The target is a RidA family protein from Bacteroidota. Its binding site combines a helix, strands bearing hydrophobic side chains, and two loops.

Target sequence: MSDQINYINPEGLFKSPAFSQAVTVQGKGKTIYIGGQNAADAEAKLVGCDDIGKQTEQAMKNIQLILEACGAGFQHLVKMTIFMVDGQDVMKGFEASQKFLGQSKNPPAVSVVKVAALGRPEYLVEIEGIAFLPE

Starting nanobody: QVQLVESGGGLVQPGGSLRLSCAASGFTFSLVTMNWYRQVPGQGLEWVTSIGSGGSTNYADSVKGRFTVSRDNPKSTVSLQMNSLKPEDTGVYYCMAHLAWGFAWQHWGQGTQVTVSS

Co-folded model of the target and the binder:
């Protein structure tokens, strides 16, 4: 139902094929609010000590599990927010995330924020999102 | 050691053509959105065109129909074919790389001069 989800890139703002400036959602469906995911496995053990790539991969695996539990997939993401500890290699994190996201003609809205620290000092990345699954 | 190196600039008469190239190294080129910007004398930096990692393109209205952006992922290059050049196209042309993660990761080349004059 592509008319329920619209990707908005207004005149007067920078336009890029890599992200949307806004995404609007209307009509019936399931809105999924995905809590922030760190590189913690099912036992809350850190995965990828000092390795932004491995930590991003684990955070994305956690998001994948959440989406699947909701009957959704990464194609249903309309918003992503990435919190990254300042000084980390953004390209390494991005590369690890691309194993899950691939290339999209209709990218979500994205925020990336550099932070001094996350909830535990060994966490280098936290990823949260919003998805919409139309009826 | 990310590098973007533009080439192909020069002096050309109005109505002429130039082809710019941007050679990239030090990163996974196929994952990146590439852009061309220009610094026009007496004006600020102006966005010219973008080409996404999947090949989709956008152009500023001032260059639509005259400029064509393309990329060669195996060679890690992006090119800008500029046709029907006008004096107002004069400026320093920069390539710039960024990710789908916005501008948290971006890199700029050093620029190449394009002069359109009789």
């Amino acid at each position: 139902m592509s008319d329920q989800i619209n990707y908005i890139n207004p005149e007067g703002l920078f336009k890029s094929p890599a992200f949307s400036q806004a995404v609007t959602v209307q009509g019936k469906g399931k809105t999924i609010y995905i809590g922030g995911q760190n590189a913690a496995d099912a036992e809350a053990k850190l995965v990828g000590c000092d390795d932004i790539g491995k930590q991003t991969e684990q955070a994305m695996k956690n998001i994948q599990l959440i989406l699947e539990a909701c009957g959704a997939g990464f194609q249903h993401l309309v918003k992503m927010t990435i919190f990254m500890v300042d000084g980390q290699d953004v390209m390494k994190g991005f590369e690890a995330s691309q194993k899950f996201l691939g290339q999209s003609k209709n990218p979500p809205a994205v925020s990336v924020v550099k932070v001094a620290a996350l909830g535990r000092p060994e966490y280098l990345v936290e990823i949260e999102g919003i998805a919409f699954l139309p009826e | 050691q990310v590098q973007l190196v533009e080439s192909g600039g020069g002096l050309v008469q109005p109505g002429g053509s130039l082809r710019l190239s941007c050679a990239a190294s030090g990163f996974t080129f196929s994952l990146v959105t590439m852009n061309w910007y220009r610094q026009v004398p007496g004006q600020g930096l102006e966005w010219v065109t973008s080409i996404g990692s999947g090949g989709s393109t956008n152009y500023a209205d001032s260059v639509k129909g005259r400029f064509t952006v393309s990329r060669d992922n195996p060679k890690s290059t992006v090119s800008l074919q500029m046709n029907s050049l006008k004096p107002e196209d004069t400026g320093v042309y920069y390539c710039m790389a960024h990710l789908a993660w916005g501008f948290a990761w971006q890199h700029w080349g050093q620029g190449t001069q394009v002069t359109v004059s009789s």

The structures and binding effects described here are all predictions, not measurements. Numbering is sequential along each chain rather than following an antibody scheme.

At the start, the nanobody's CDR1 loop meets target helix residues Met91, Glu95 and Gln98, while CDR3 reaches from target Phe14 to Val112. Each trial mutates the baseline, the best design so far.

## Trial 1: S53G/A104P

Q: What does S53G/A104P do?

A: It scores below the baseline. In CDR3, Pro104 keeps alanine's contact with target Val112, while CDR2 position 53 still only grazes target Gln103. Binder Phe103 gains target Phe19, but binder Phe27 loses target Met91. Both mutations alter backbone flexibility, so either could be responsible.

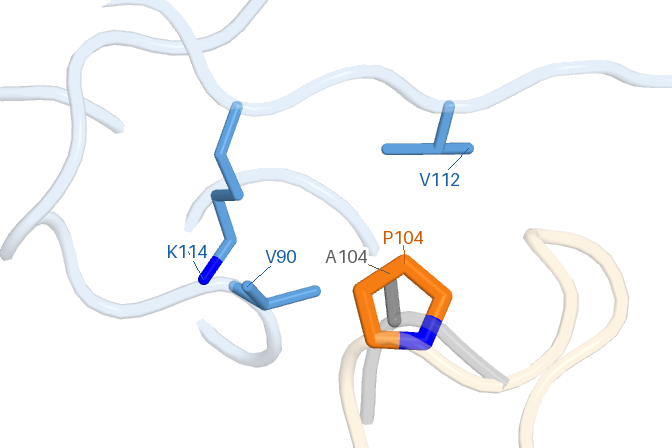
A104P near target Val90, Val112 and Lys114, with the old side chain gray, the new one orange and target residues blue. The close-ups each come from a single predicted structure, whose polar contacts are dashed; the discussion ignores those that don't recur across predictions.

## Trial 2: L99P/F103L

Q: How does the CDR3 pair L99P/F103L fare?

A: The predicted effect is negative. Pro99 keeps target Phe94 but gives up Met91, while Leu103 retains target Phe14 and adds Phe19. Binder Trp47 also loses target Phe14. Proline may constrain the loop awkwardly.

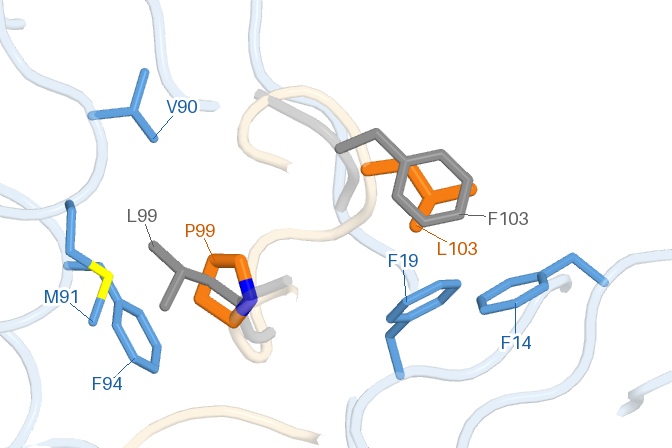
L99P/F103L with target Phe14, Phe19, Met91 and Phe94.

## Trial 3: I51M/N58D

Q: What about I51M/N58D in CDR2?

A: It scores about level, so the baseline stays. Ile51 and Asn58 only brush target Pro17 and Lys15, respectively, and their replacements make no lasting contact. There is apparently little to lose.

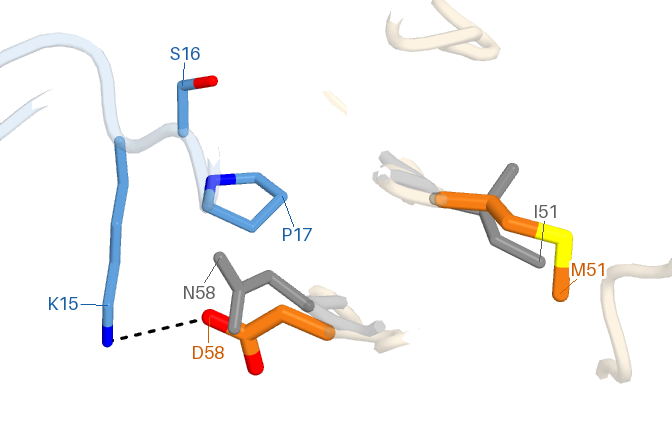
I51M/N58D beside target Lys15, Ser16 and Pro17.

## Trial 4: N35L/F103I

Q: Does N35L/F103I help?

A: It is computed to be unfavorable. In CDR1, Leu35 packs against target Phe14, which asparagine hardly reaches. Ile103 preserves its predecessor's contact with that ring, but binder Trp47 loses it. Aliphatic side chains may be poor substitutes for aromatic ones here.

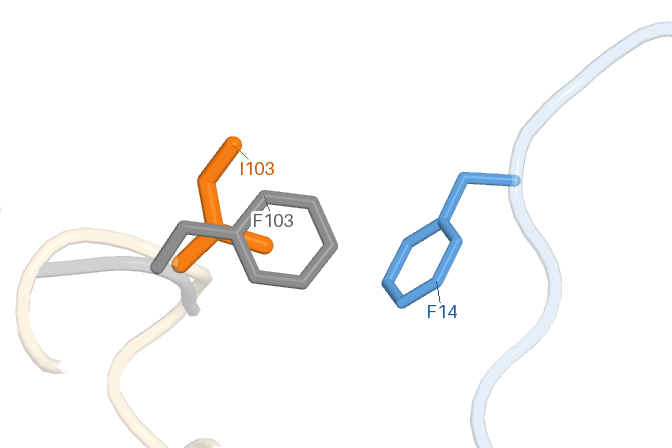
F103I next to target Phe14.

## Trial 5: G52V/G102D

Q: What happens when G52V/G102D replaces two glycines?

A: The design scores below the baseline. Val52 in CDR2 makes fuller contact with target Pro17, while CDR3 position 102 goes from skimming target Phe19 to lying against Val90. A charge beside that hydrophobic residue may be costly, as may the lost hydrogen bond between binder Thr28 and target Glu95.

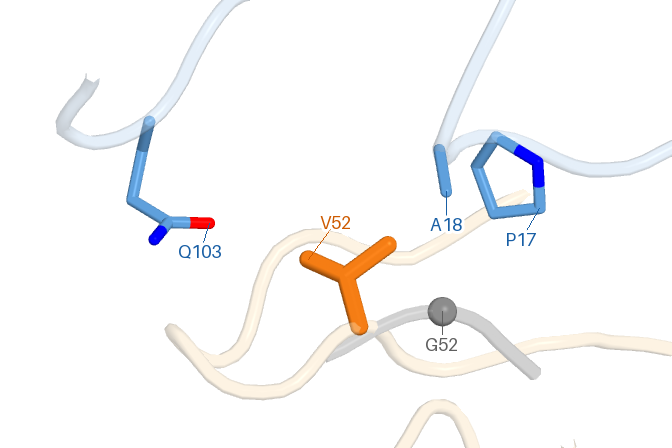
G52V with target Pro17, Ala18 and Gln103.

## Trial 6: T33L/A100L

Q: How do the two leucines of T33L/A100L perform?

A: The predicted effect is strongly negative. Originally, Thr33 in CDR1 rests on target Pro17, and Ala100 in CDR3 meets target Ala18 and Phe94. The mutant cannot be placed reliably on the target, suggesting that at least one position lacks room for leucine.

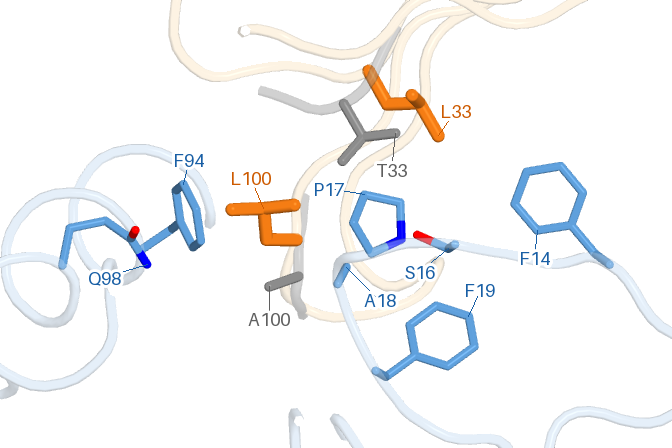
T33L/A100L amid target Pro17, Ala18 and Phe94.

## Trial 7: L31S/S50P

Q: What follows from L31S/S50P?

A: It scores far below the baseline. Leu31 in CDR1 lies against target Glu95 and Gln98, whereas serine scarcely reaches Gln98. Pro50 in CDR2 settles against target Pro17, but binder Phe27 and Trp47 lose their packing. Reduced helix contact and backbone strain from proline are both plausible causes.

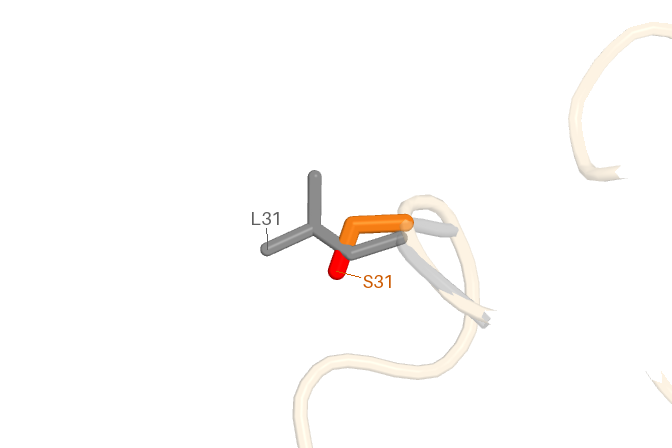
L31S, with the old binder overlaid on the new pose and no target residue close enough to draw.

## Trial 8: F27H/S56T

Q: Does F27H/S56T make a difference?

A: It is computed to be unfavorable. In CDR1, the more polar His27 loses most of phenylalanine's contact with target Met91, which may explain the decline. CDR2 position 56 grazes target Pro17 either way.

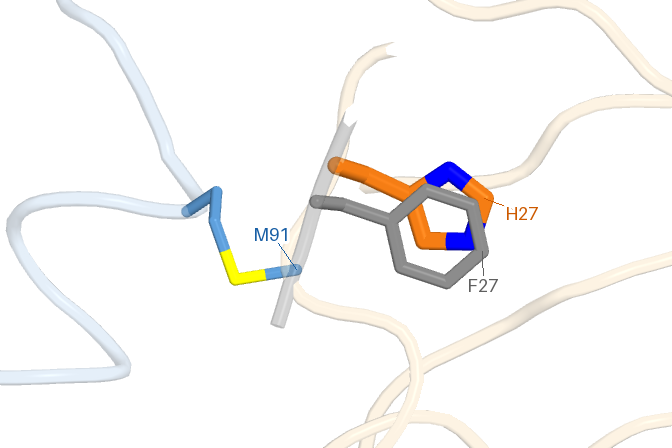
F27H beside target Met91.

## Trial 9: T33V/L99I

Q: How does T33V/L99I compare?

A: It scores above the baseline and replaces it. Val33 keeps threonine's shape and its contact with target Pro17, but swaps a hydroxyl for a methyl, which may better suit that nonpolar ring. Ile99 holds target Phe94 and releases Met91, and binder Phe27 and Trp47 lose their packing, so contacts alone do not explain the gain.

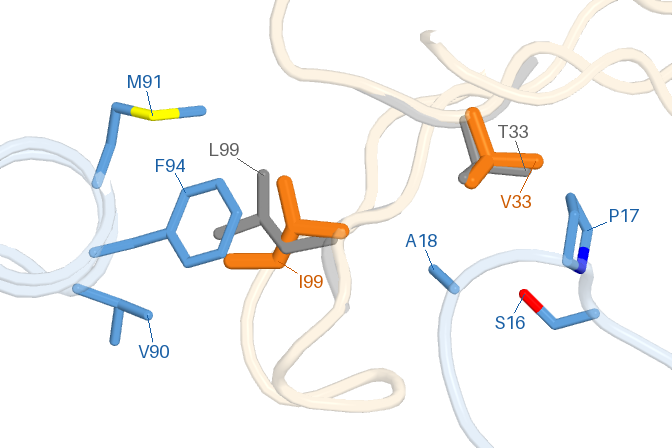
T33V/L99I with target Pro17, Ala18, Met91 and Phe94.

## Trial 10: N58A/I99L

Q: What does N58A/I99L bring?

A: Its predicted effect is negative. Leu99 keeps target Phe94 and, like binder Phe27, regains target Met91. Ala58 loses asparagine's faint contact with target Lys15. Either mutation could be at fault, but more contacts do not guarantee a better design.

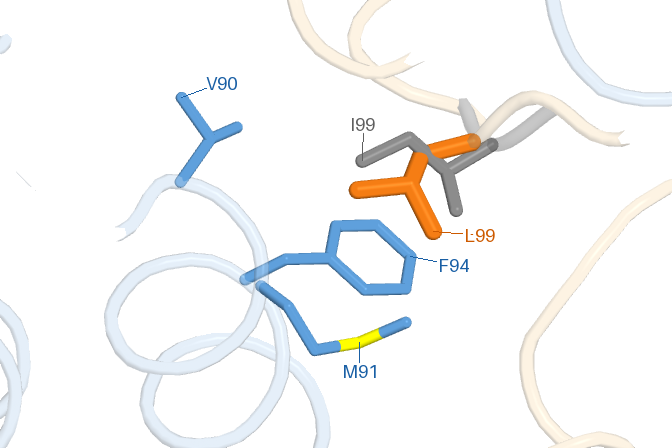
I99L near target Val90, Met91 and Phe94.

## Trial 11: I99L/W101Q

Q: And I99L/W101Q, both in CDR3?

A: This pair is computed to be highly unfavorable. In the baseline, Ile99 touches target Phe94, and Trp101 nestles among target Ile82, Met84, Gly93, Phe94 and Val112. The mutant has no dependable binding orientation. Since earlier designs accommodate Leu99, the likelier cause is trading a large aromatic ring for polar glutamine in hydrophobic surroundings.

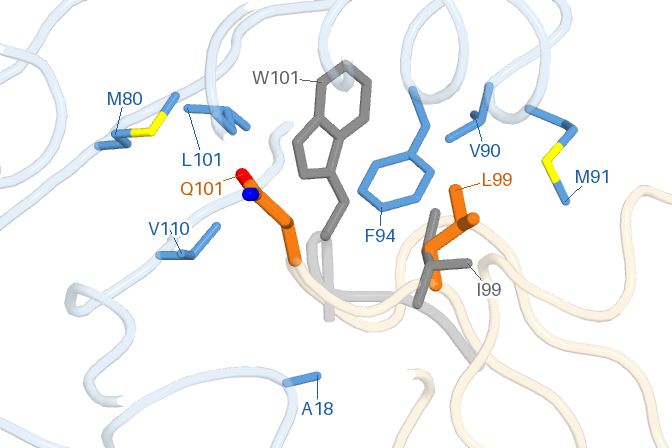
I99L/W101Q with target Met80, Val90, Met91, Phe94 and Val110.

## Trial 12: G54N/N58L

Q: What is the effect of G54N/N58L in CDR2?

A: The predicted effect is positive, and this becomes the baseline. Leu58 packs against target Ser16 and Pro17, where asparagine only brushes Lys15. Position 54 shifts its marginal contact from target Gln103 to Ser104. Leucine's nonpolar bulk is a plausible reason, although neither mutation is tested alone.

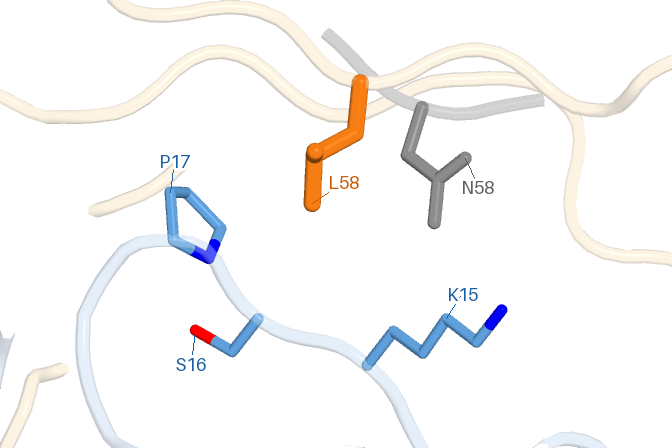
N58L alongside target Lys15, Ser16 and Pro17.

## Trial 13: L31I/S53G

Q: Where does L31I/S53G land?

A: It scores above the baseline and is carried forward. Ile31 keeps target Glu95 and Gln98 and adds Phe94. Ser53 has no persistent contact, but Gly53 forms a backbone hydrogen bond to target Gln103, as does binder Ser30. Glycine may let CDR2 adjust, though trial 1 shows that S53G does not ensure a gain in every combination.

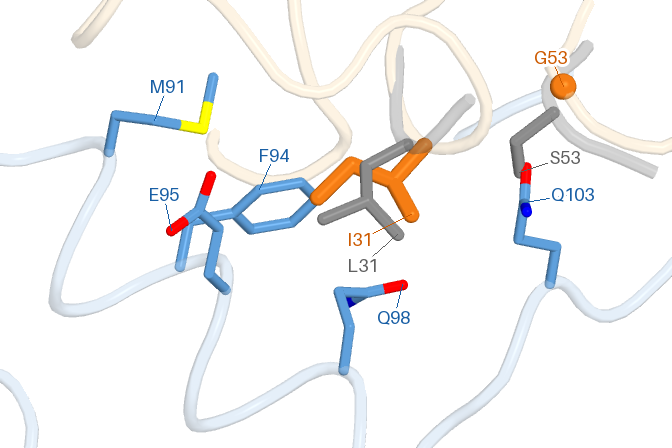
L31I/S53G with target Phe94, Glu95, Gln98 and Gln103.

## Trial 14: N54I/F103S

Q: Is N54I/F103S an improvement?

A: It is computed to be unfavorable. In the current baseline, Asn54 packs against target Gln103 and hydrogen-bonds with it, whereas isoleucine retains only the packing. The small Ser103 loses phenylalanine's contact with target Phe14. Both losses may matter.

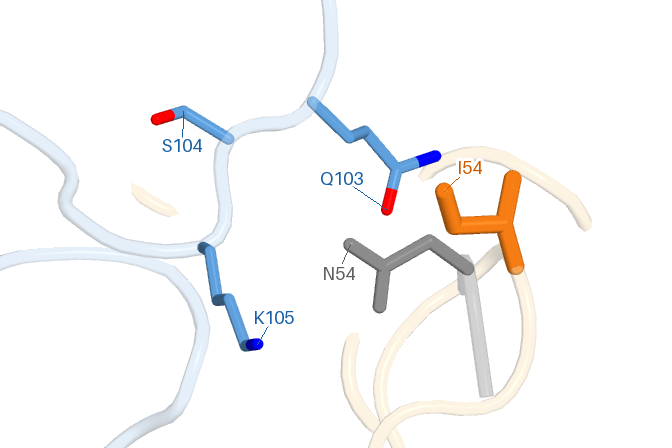
N54I near target Gln103, Ser104 and Lys105.

## Trial 15: I31V/I51F

Q: How does I31V/I51F do?

A: It scores below the baseline. The shorter Val31 keeps target Phe94 and Gln98 but loses Glu95, and Phe51 lacks even isoleucine's slight contact with target Pro17. Binder Asn54 gains a hydrogen bond to target Ser104's backbone, but binder Ser30 loses its bond to target Gln103, and binder Leu58 leaves target Lys15 and Ser16.

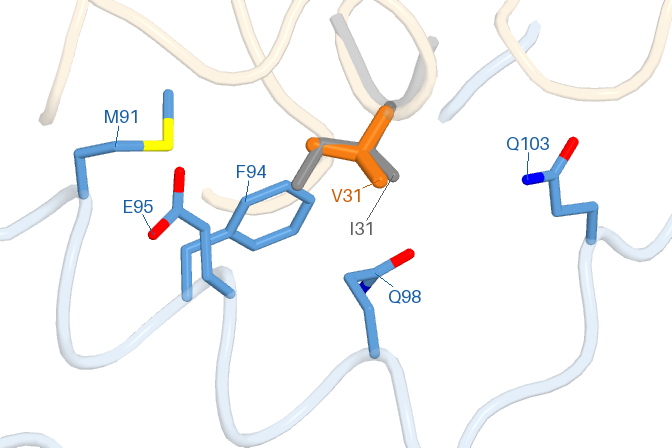
I31V with target Phe94, Glu95 and Gln98.

## What this target wants

The best design comes from trial 13 and carries L31I/T33V/S53G/G54N/N58L/L99I. It scores far above the start, with a confidently predicted interface.

Final sequence: QVQLVESGGGLVQPGGSLRLSCAASGFTFSIVVMNWYRQVPGQGLEWVTSIGGNGSTLYADSVKGRFTVSRDNPKSTVSLQMNSLKPEDTGVYYCMAHIAWGFAWQHWGQGTQVTVSS

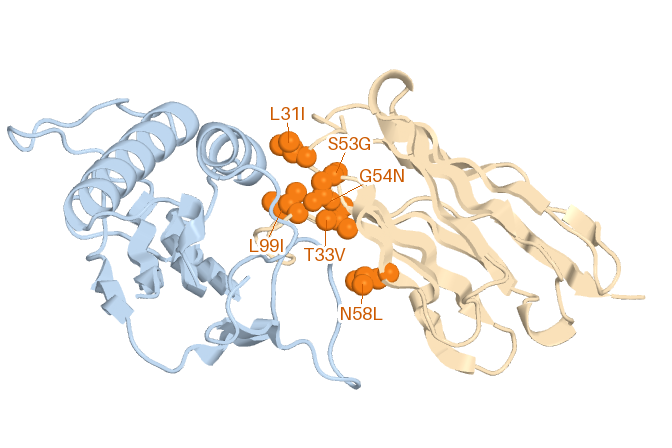
The final complex, with the target pale blue, the binder pale orange and side chains that differ from the start as orange spheres.

The predictions favor a hydrophobic center, with the binder's large aromatic Trp101 between the target's helix and strands. Binder Ile31, Ile99 and Ala100 gather around target Phe94, while binder Ala104 and Trp105 cover target Val90. The target loop from Phe14 to Ala18 appears to suit aromatic Phe103, compact Val33 and nonpolar Leu58 on the binder.

Around this packing, the predictions favor hydrogen bonds: binder Thr28 to target Glu95, binder His98 to target Ser16, and binder Asn54 and the Ser30 and Gly53 backbones to target Gln103.

Because the mutations come in pairs, individual preferences remain inferences. On the binder, the predictions argue against the prolines tried at 50, 99 and 104, and against polar replacements at 27, 31 and 103. Above all, they favor keeping Trp101 and not enlarging positions 33 and 100 together.